# Reading a minibinder interface on flavin-dependent thymidylate synthase

The target is a bacterial flavin-dependent thymidylate synthase.

Target sequence: MEVKLITTTPNYLRLIWLAARTCYSPLSPIGLLEQEAPVDEMLRLVDHLLKKRHLSVLEHCTMTFAVENVSRTLLAQYSRHRIGVSLSVQSQRYVSERHENQIFDFVLPDEIDRTDEAKRAFFRAMDQAQQAYNELLALGVKREDARFVLPGGAGTNFVTSLNLRSFLDVYQKRVLTPGAQWEIKEMLQRMAGLLLEREPWLAPYLRPEL

Starting binder sequence: GVDPLEFPAELFSYFMDPDAGEDARQLMTRVYRTAQQEPLTDEDTEEFHREFLRIRDRFRRRNQ

Structure prediction before any mutation:
């Protein structure tokens, strides 16, 4: 699994503060751009808004990630998050998985990697799926139908964009709520780590409740 | 190492309190502004964590 931050809106805290202040200030938004507030004052305002569940101001802040070598199982789970989420996936319809001397990219779960017996069973299944895919293509089956034999463990790559409100919601549902699958949880934790390198003040809102 | 989530969570929660004092506000501001210029490194995080612990220990002693 590879996760990289492509881009973010600059300075989330100031942008949220500006958006919130615009609602109540006699100054115009352009007038507010000329103001500078102490960081602690901006943080207290934003914390107040989050605690009151005034979350729409977070939608001004966006992030874009490149994600590589994750399972199609993860993709099916992640793609259920539709509000404030954009997704561009490398297509199995237009990109061939025809490989003569190797298996398509796949994700090996740590639970399967634990024993040689489980690994051999997994690799046999992956090799059989690759051979079935190749056979279907040789029989003249179109890639869009031949892909039906590719397993949920097959690797995929995508670009995704989220706004901050949607990111916090997805993170709550997949990371902070028990029962999410390990792979989507790991992806979101890596996304959070990259975001926190630029916006470390978000960290209190990415914790379990205490 | 320093937990990359727990330390920033403690820092920004603790120093949001107006009673945390000037040194706490200055550290919080410096961490925030450093991160806005370039992504925080592990070295940045460890340096800031050491300074946070010194300020927190001083504040705890005053409140005992």
């Amino acid at each position: 699994m590879e996760v990289k931050l492509i881009t973010t809106t600059p300075n989330y805290l100031r942008l949220i503060w500006l958006a919130a202040r615009t609602c109540y200030s006699p100054l115009s938004p352009i007038g507010l751009l000329e103001q500078e507030a102490p960081v602690d004052e901006m943080l207290r305002l934003v914390d107040h808004l989050l605690k009151k569940r005034h979350l729409s101001v977070l939608e001004h802040c966006t992030m874009t990630f490149a994600v590589e070598n994750v399972s199609r199982t993860l993709l099916a789970q992640y793609s259920r998050h539709r509000i404030g989420v954009s997704l561009s996936v490398q297509s199995q319809r237009y990109v061939s998985e025809r490989h003569e001397n190797q298996i398509f990219d796949f994700v090996l779960p740590d639970e399967i990697d634990r024993t040689d017996e489980a690994k051999r069973a997994f690799f046999r299944a992956m090799d059989q799926a690759q051979q079935a895919y190749n056979e279907l293509l040789a029989l003249g089956v179109k890639r869009e139908d031949a892909r039906f034999v590719l397993p949920g463990g097959a690797g995929t790559n995508f670009v995704t964009s989220l706004n901050l409100r949607s990111f916090l919601d997805v993170y709550q549902k997949r990371v902070l709520t028990p029962g999410a699958q390990w792979e989507i949880k790991e992806m979101l934790q890596r996304m959070a780590g990259l975001l926190l390198e630029r916006e470390p003040w978000l960290a209190p809102y990415l914790r379990p409740e205490l | 190492g320093v937990d990359p989530l727990e330390f920033p969570a403690e820092l920004f929660s603790y120093f949001m309190d107006p009673d945390a004092g000037e040194d706490a506000r200055q550290l919080m501001t410096r961490v925030y502004r450093t991160a806005q210029q370039e992504p925080l490194t592990d070295e940045d995080t460890e340096e800031f964590h050491r300074e946070f612990l010194r300020i927190r220990d001083r504040f705890r002693r005053r409140n005992q």

Nothing here was measured: the structures and outcomes alike are computed predictions.

## The binder's two contact helices

Does the binder bind the target better with L5R/Y32S?

Prediction: No, far worse. In the starting design, Leu5 on helix 1 rests against the target's Ala203, Leu206 and Arg207. Binder Tyr32, on helix 2, hydrogen-bonds to target Asn11 and covers Leu13, Val39 and Trp201. The mutant cannot be placed reliably. A charge in the first patch or a missing ring in the second could be responsible. The starting sequence remains the working design.

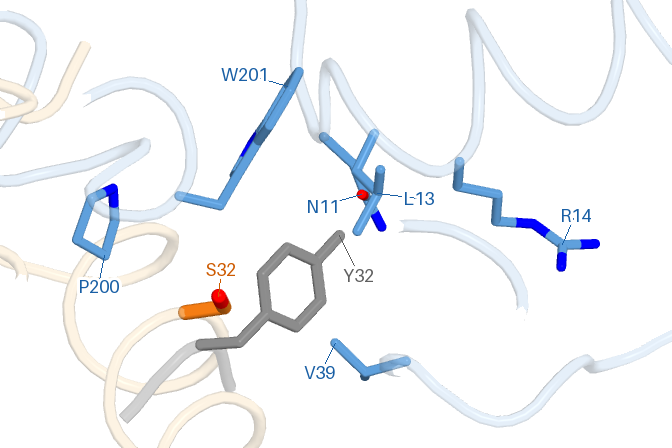
Y32S is laid onto the earlier pose, with the old side chain gray, the new one orange, and target residues including Asn11, Val39 and Trp201 blue. Each close-up shows one of several predicted models, with close polar atoms joined by dashes; the text counts only contacts that most of the models share.

Could F12Y/R25S weaken the interaction with the target?

Prediction: Yes, it likely weakens it greatly. Binder Phe12 sits among the target's Leu43, Pro200, Trp201 and Pro204, while binder Arg25 touches target Asp40. No dependable pose emerges after the edits. The added hydroxyl may suit that nonpolar patch poorly, or serine may be too short to reach the aspartate. Neither edit is kept.

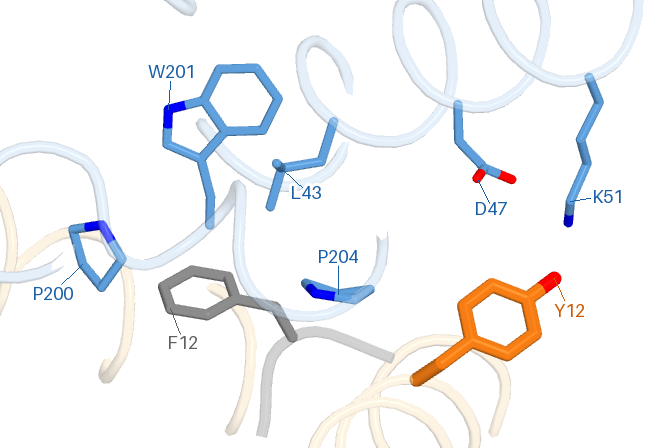
F12Y is overlaid on the earlier pose beside target Leu43, Pro200, Trp201 and Pro204.

What does Q26R do to affinity for the target?

Prediction: It reduces it sharply. Binder Gln26, on helix 2, has no lasting contact with the target, yet the mutant's placement becomes uncertain. The contacts do not explain this result, and the working design stays as it is.

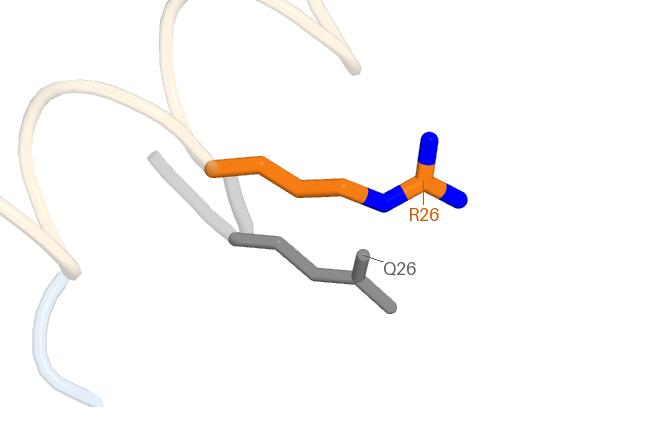
Q26R is shown with no target residue near enough to draw.

## Around the target's Pro200 and Arg207

Does P8L leave binding intact?

Prediction: Yes, and it improves it. Leucine lies against target Pro200 just as the binder's proline did, and binder Leu5 gains a contact with target Leu196. Proline restricts the backbone and lacks an amide hydrogen, so leucine may let helix 1 settle more comfortably while keeping the contact nonpolar. P8L enters the working design.

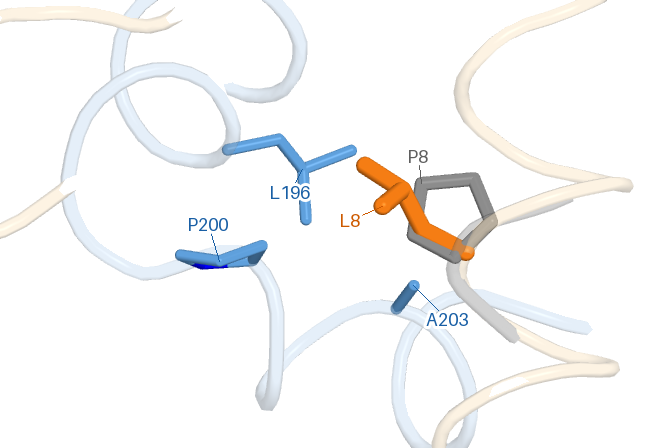
P8L is shown with target Leu196, Pro200 and Ala203.

Does L8I/Y32T render the binder less effective at binding the target?

Prediction: Yes, much less effective. Binder Ile8 meets target Ala203 and Pro204 instead of Pro200. Binder Thr32 keeps target Val39 but loses Leu13, Trp201 and the hydrogen bond to Asn11. Other contacts shift too, with binder Phe12 leaving target Pro200. Both new side chains branch close to the backbone, which helices tend to dislike, and this may compound the loss of the ring. Both edits are dropped.

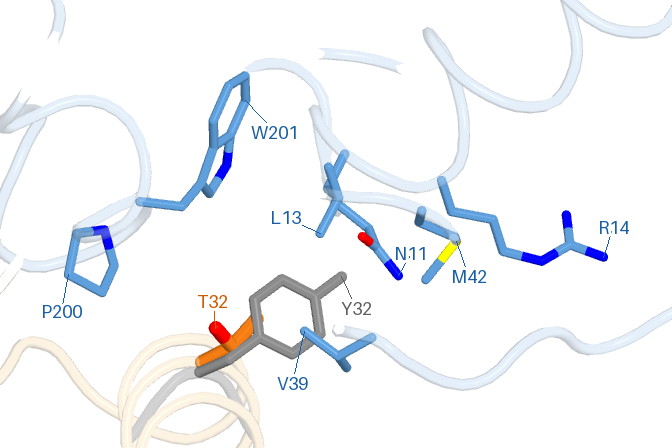
Y32T is shown with target Asn11, Leu13, Val39 and Trp201.

Does the E6P mutant gain or lose affinity for the target?

Prediction: Neither; affinity is about the same. Binder Glu6 forms a salt bridge with target Arg207, whereas proline makes no persistent contact. The bridge appears to contribute little, and proline is often tolerated near the start of a helix. The working design retains Glu6.

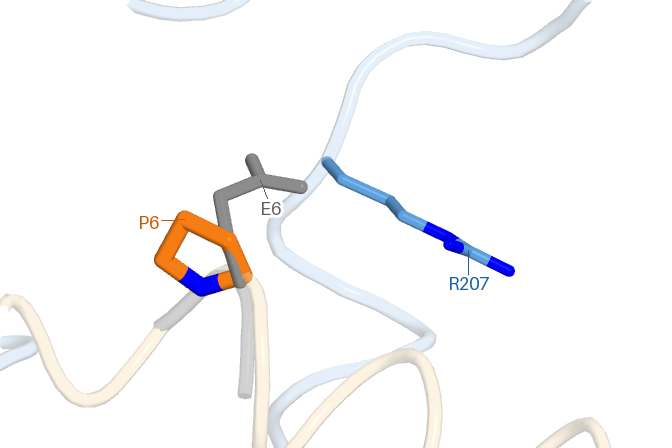
E6P is shown beside target Arg207.

Does the binder bind the target better with M16Q/A35I?

Prediction: No, far worse. Binder Met16 lies along target Arg44 and Asp47, and binder Ala35 fits against target Arg198 and Pro200. The mutant has no trustworthy pose. Glutamine may pack less well than methionine, or isoleucine may crowd a site suited to a small residue. The pair is not carried forward.

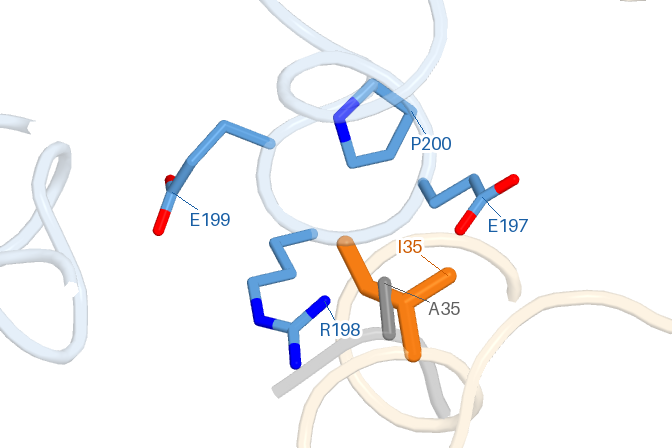
A35I is shown with target Glu197, Arg198, Glu199 and Pro200.

## The patch around the target's Trp201

Could F12H/Q26R weaken the interaction with the target?

Prediction: Unlikely; it should strengthen it. Binder His12 keeps target Pro204 but gives up phenylalanine's contacts with Leu43, Pro200 and Trp201. Binder Met28 leaves target Asp40 and gains Trp201, while binder Tyr32 trades target Trp201 for Met42. Binder Arg26 makes no steady contact, and binder Arg25 approaches the like-charged target Arg44.

Repacking around the smaller ring may help, but the contacts offer no clear explanation. Q26R alone was strongly unfavorable in the starting sequence, and F12H is untested alone, so the gain belongs to the pair. Both join the working design.

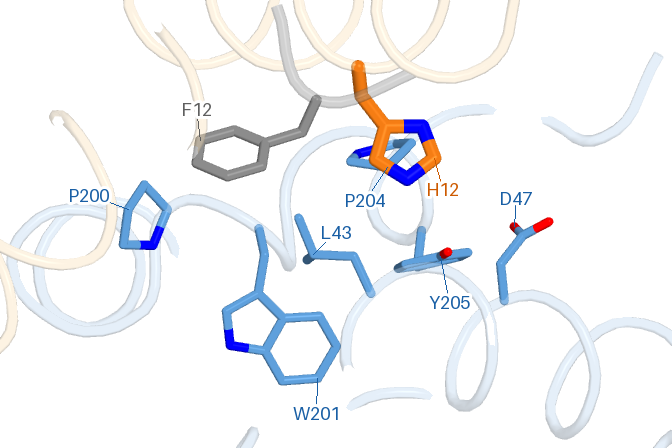
F12H is shown with target Leu43, Pro200, Trp201 and Pro204.

What does R25L/Y32L do to affinity for the target?

Prediction: It reduces it greatly. Binder Leu25 removes the positive charge near target Arg44, but any relief is not enough, and the complex is no longer modelled with confidence. Binder Tyr32 touches target Leu13, Val39 and Met42 and hydrogen-bonds to Asn11. Leucine has neither its reach nor its hydroxyl, which may contribute to the loss. The working design is unchanged.

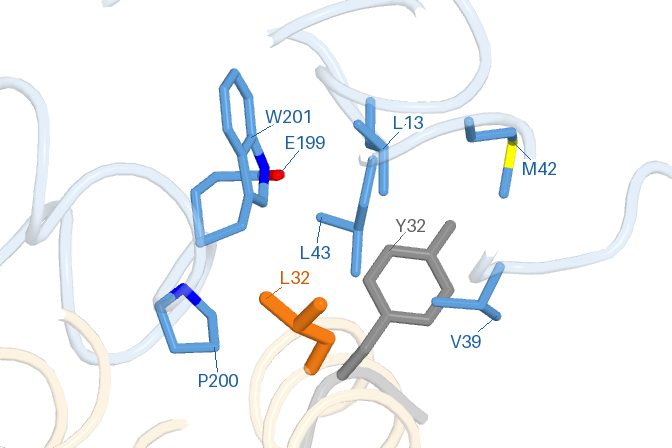
Y32L is superimposed on the earlier pose near target Leu13, Val39, Met42 and Trp201.

## Binder helix 2 and the loop beyond it

Does V31A/L40S leave binding intact?

Prediction: No, it impairs binding severely. The binder's Val31 and Leu40 both lean on target Pro200. Leu40, in the loop, also touches target Glu197 and shares a backbone hydrogen bond with it. The mutant finds no convincing placement, perhaps because shortening both side chains strips nonpolar cover from the proline. Neither edit is adopted.

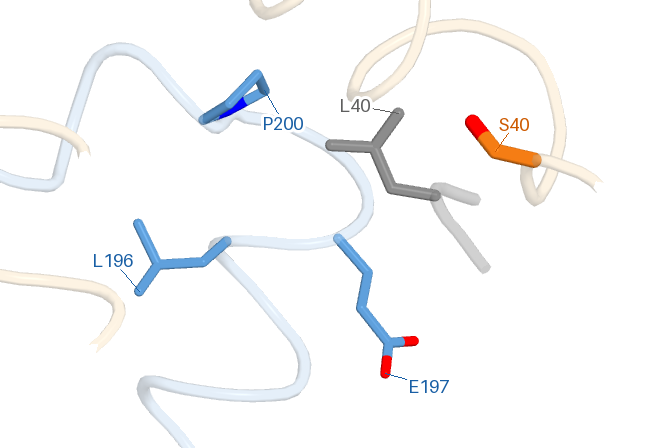
L40S is laid onto the earlier pose beside target Leu196, Glu197 and Pro200.

Does M28K/Q36R render the binder less effective at binding the target?

Prediction: Yes, far less effective. Binder Lys28 exchanges methionine's packing against target Leu43 and Trp201 for a salt bridge to Asp40. Binder Arg36 preserves glutamine's contact with target Asn11 and its hydrogen bond to the Arg198 backbone, adding a hydrogen bond to Asn11 and a salt bridge to Glu199. Binder Met16 also loses target Arg44. Charged groups pay to shed water, so the new bridges may not make up for the lost packing. Both edits are discarded.

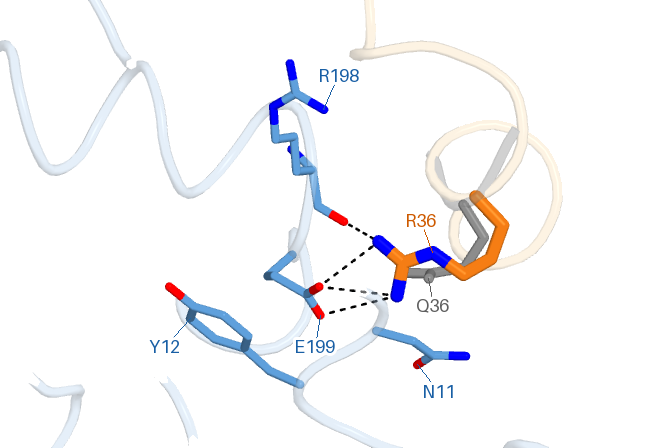
Q36R is shown with target Asn11, Tyr12, Arg198 and Glu199.

Does the V31L/L40F mutant gain or lose affinity for the target?

Prediction: It loses a great deal. Binder Leu31 still reaches target Pro200. Binder Phe40 keeps the contact and backbone hydrogen bond with target Glu197 but loses Pro200. Elsewhere, binder Leu8 gains target Ala203, while binder Leu5 and Pro39 part from target Leu206 and Glu197, respectively. Both shrinking and enlarging this pair fare badly, suggesting that shape matters. The working design keeps Val31 and Leu40.

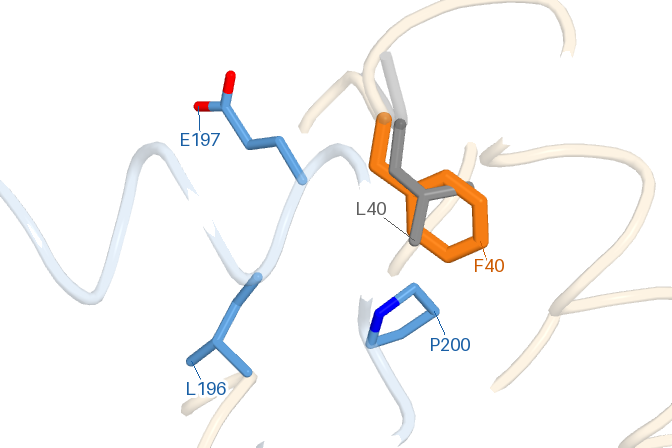
L40F is shown with target Leu196, Glu197 and Pro200.

## Flanking sites on the two helices

Does the binder bind the target better with E6R?

Prediction: No, about the same. The salt bridge to target Arg207 disappears, and binder Arg6 only grazes that residue. Together with E6P, this charge reversal suggests that the bridge is dispensable. The edit is not retained.

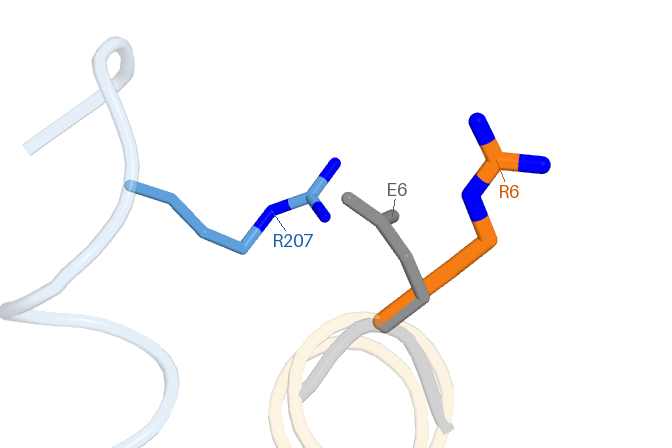
E6R is shown beside target Arg207.

Could T29I/R33E weaken the interaction with the target?

Prediction: Unlikely; it should strengthen it. Binder Ile29 contacts target Val39 as threonine did, and binder position 33 only brushes that valine before and after. Binder Tyr32 returns from target Met42 to Trp201, and binder Pro39 loses target Glu197. Isoleucine may be a better nonpolar partner for valine, though the charge reversal could also contribute. Both edits enter the working design.

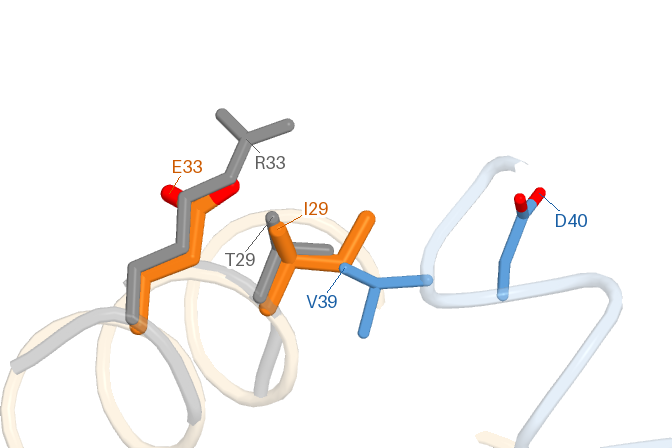
T29I/R33E is shown with target Val39 and Asp40.

What does I29R/A35K do to affinity for the target?

Prediction: It reduces it steeply. Long, charged side chains replace binder Ile29, next to target Val39, and binder Ala35, next to target Arg198 and Pro200. No reliable arrangement results. Lost nonpolar packing, crowding or repulsion from target Arg198 could each play a part. Neither edit stays.

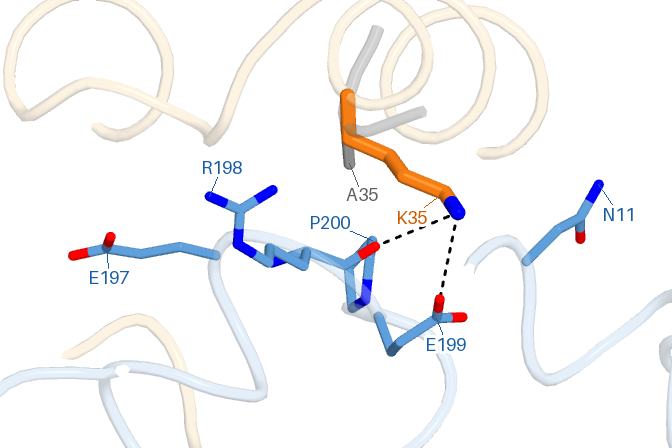
A35K is shown with target Asn11, Arg198, Glu199 and Pro200.

Does A9R leave binding intact?

Prediction: No, it impairs binding. Binder Arg9 keeps alanine's contacts with target Ala203 and Arg207 but brings its positive charge close to the latter. Repulsion plausibly outweighs a new contact between binder Leu5 and target Ala203. The working design keeps Ala9.

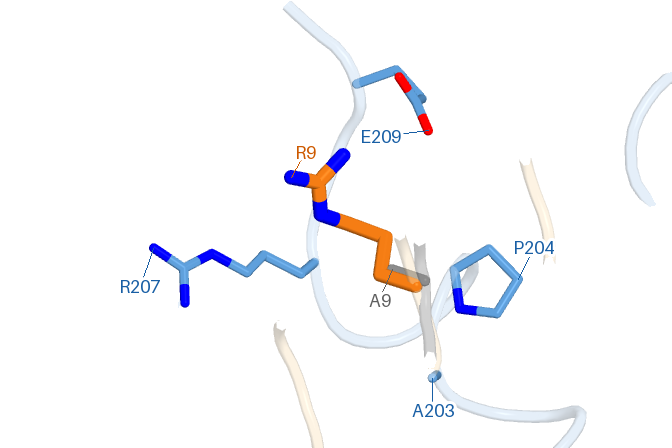
A9R is shown with target Ala203, Pro204, Arg207 and Glu209.

Does F15Y/A35S render the binder less effective at binding the target?

Prediction: No; it is about equally effective. Binder Phe15 lies against target Asp40, Leu43 and Arg44, with a backbone hydrogen bond to Arg44. Tyrosine loses that bond, keeps the Leu43 and Arg44 packing, and hydrogen-bonds to Asp40. Binder Ser35 retains target Arg198 and Pro200 and adds a hydrogen bond to the Arg198 backbone. The new bonds may merely replace bonds to water. The pair is not carried forward.

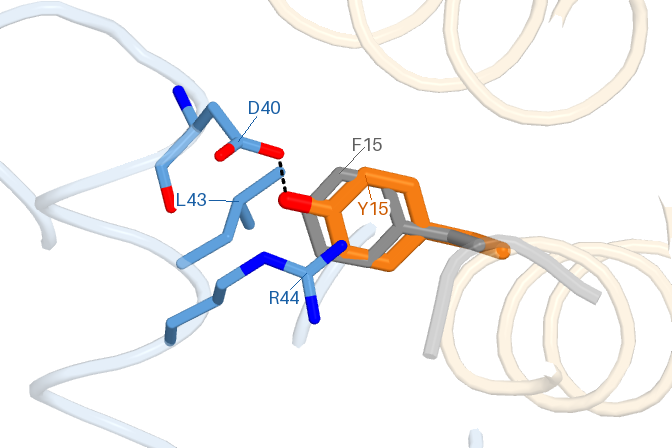
F15Y is shown with target Asp40, Leu43 and Arg44.

## The whole interface

The best design carries P8L/F12H/Q26R/T29I/R33E. It is predicted to bind far better than the starting binder, and its interface is modelled with confidence.

Final binder sequence: GVDPLEFLAELHSYFMDPDAGEDARRLMIRVYETAQQEPLTDEDTEEFHREFLRIRDRFRRRNQ

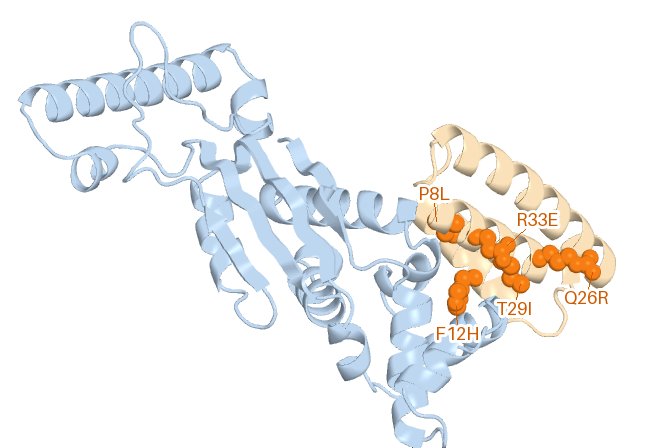
The final complex shows the target in pale blue and the binder in pale orange, with side chains changed from the start as orange spheres.

The predictions favor closely fitted nonpolar side chains: binder Leu8, Val31, Ala35 and Leu40 around target Pro200, binder Met28 against target Leu43 and Trp201, and binder Ile29 against target Val39. On helix 1, Leu5 covers target Leu196 and Leu206, while binder Phe15 and Met16 meet the target helix bearing Arg44. Binder His12, beside target Pro204, is favored in company with binder Arg26.

Polar links come from binder Tyr32 to target Asn11, and from binder Gln36 and the Leu40 backbone to the target backbone at Arg198 and Glu197. Tyr32 also supplies broad aromatic packing, and every mutant lacking it fares far worse, although each carries a second edit.

The predictions disfavor arginine at binder position 9. With the caution due to paired edits, they also disfavor positive charges at binder positions 5, 28 and 29, bulk at 35, and resizing 31 and 40 together. Position 6 is permissive, and extra salt bridges or hydrogen bonds bring no assured gain in predicted binding.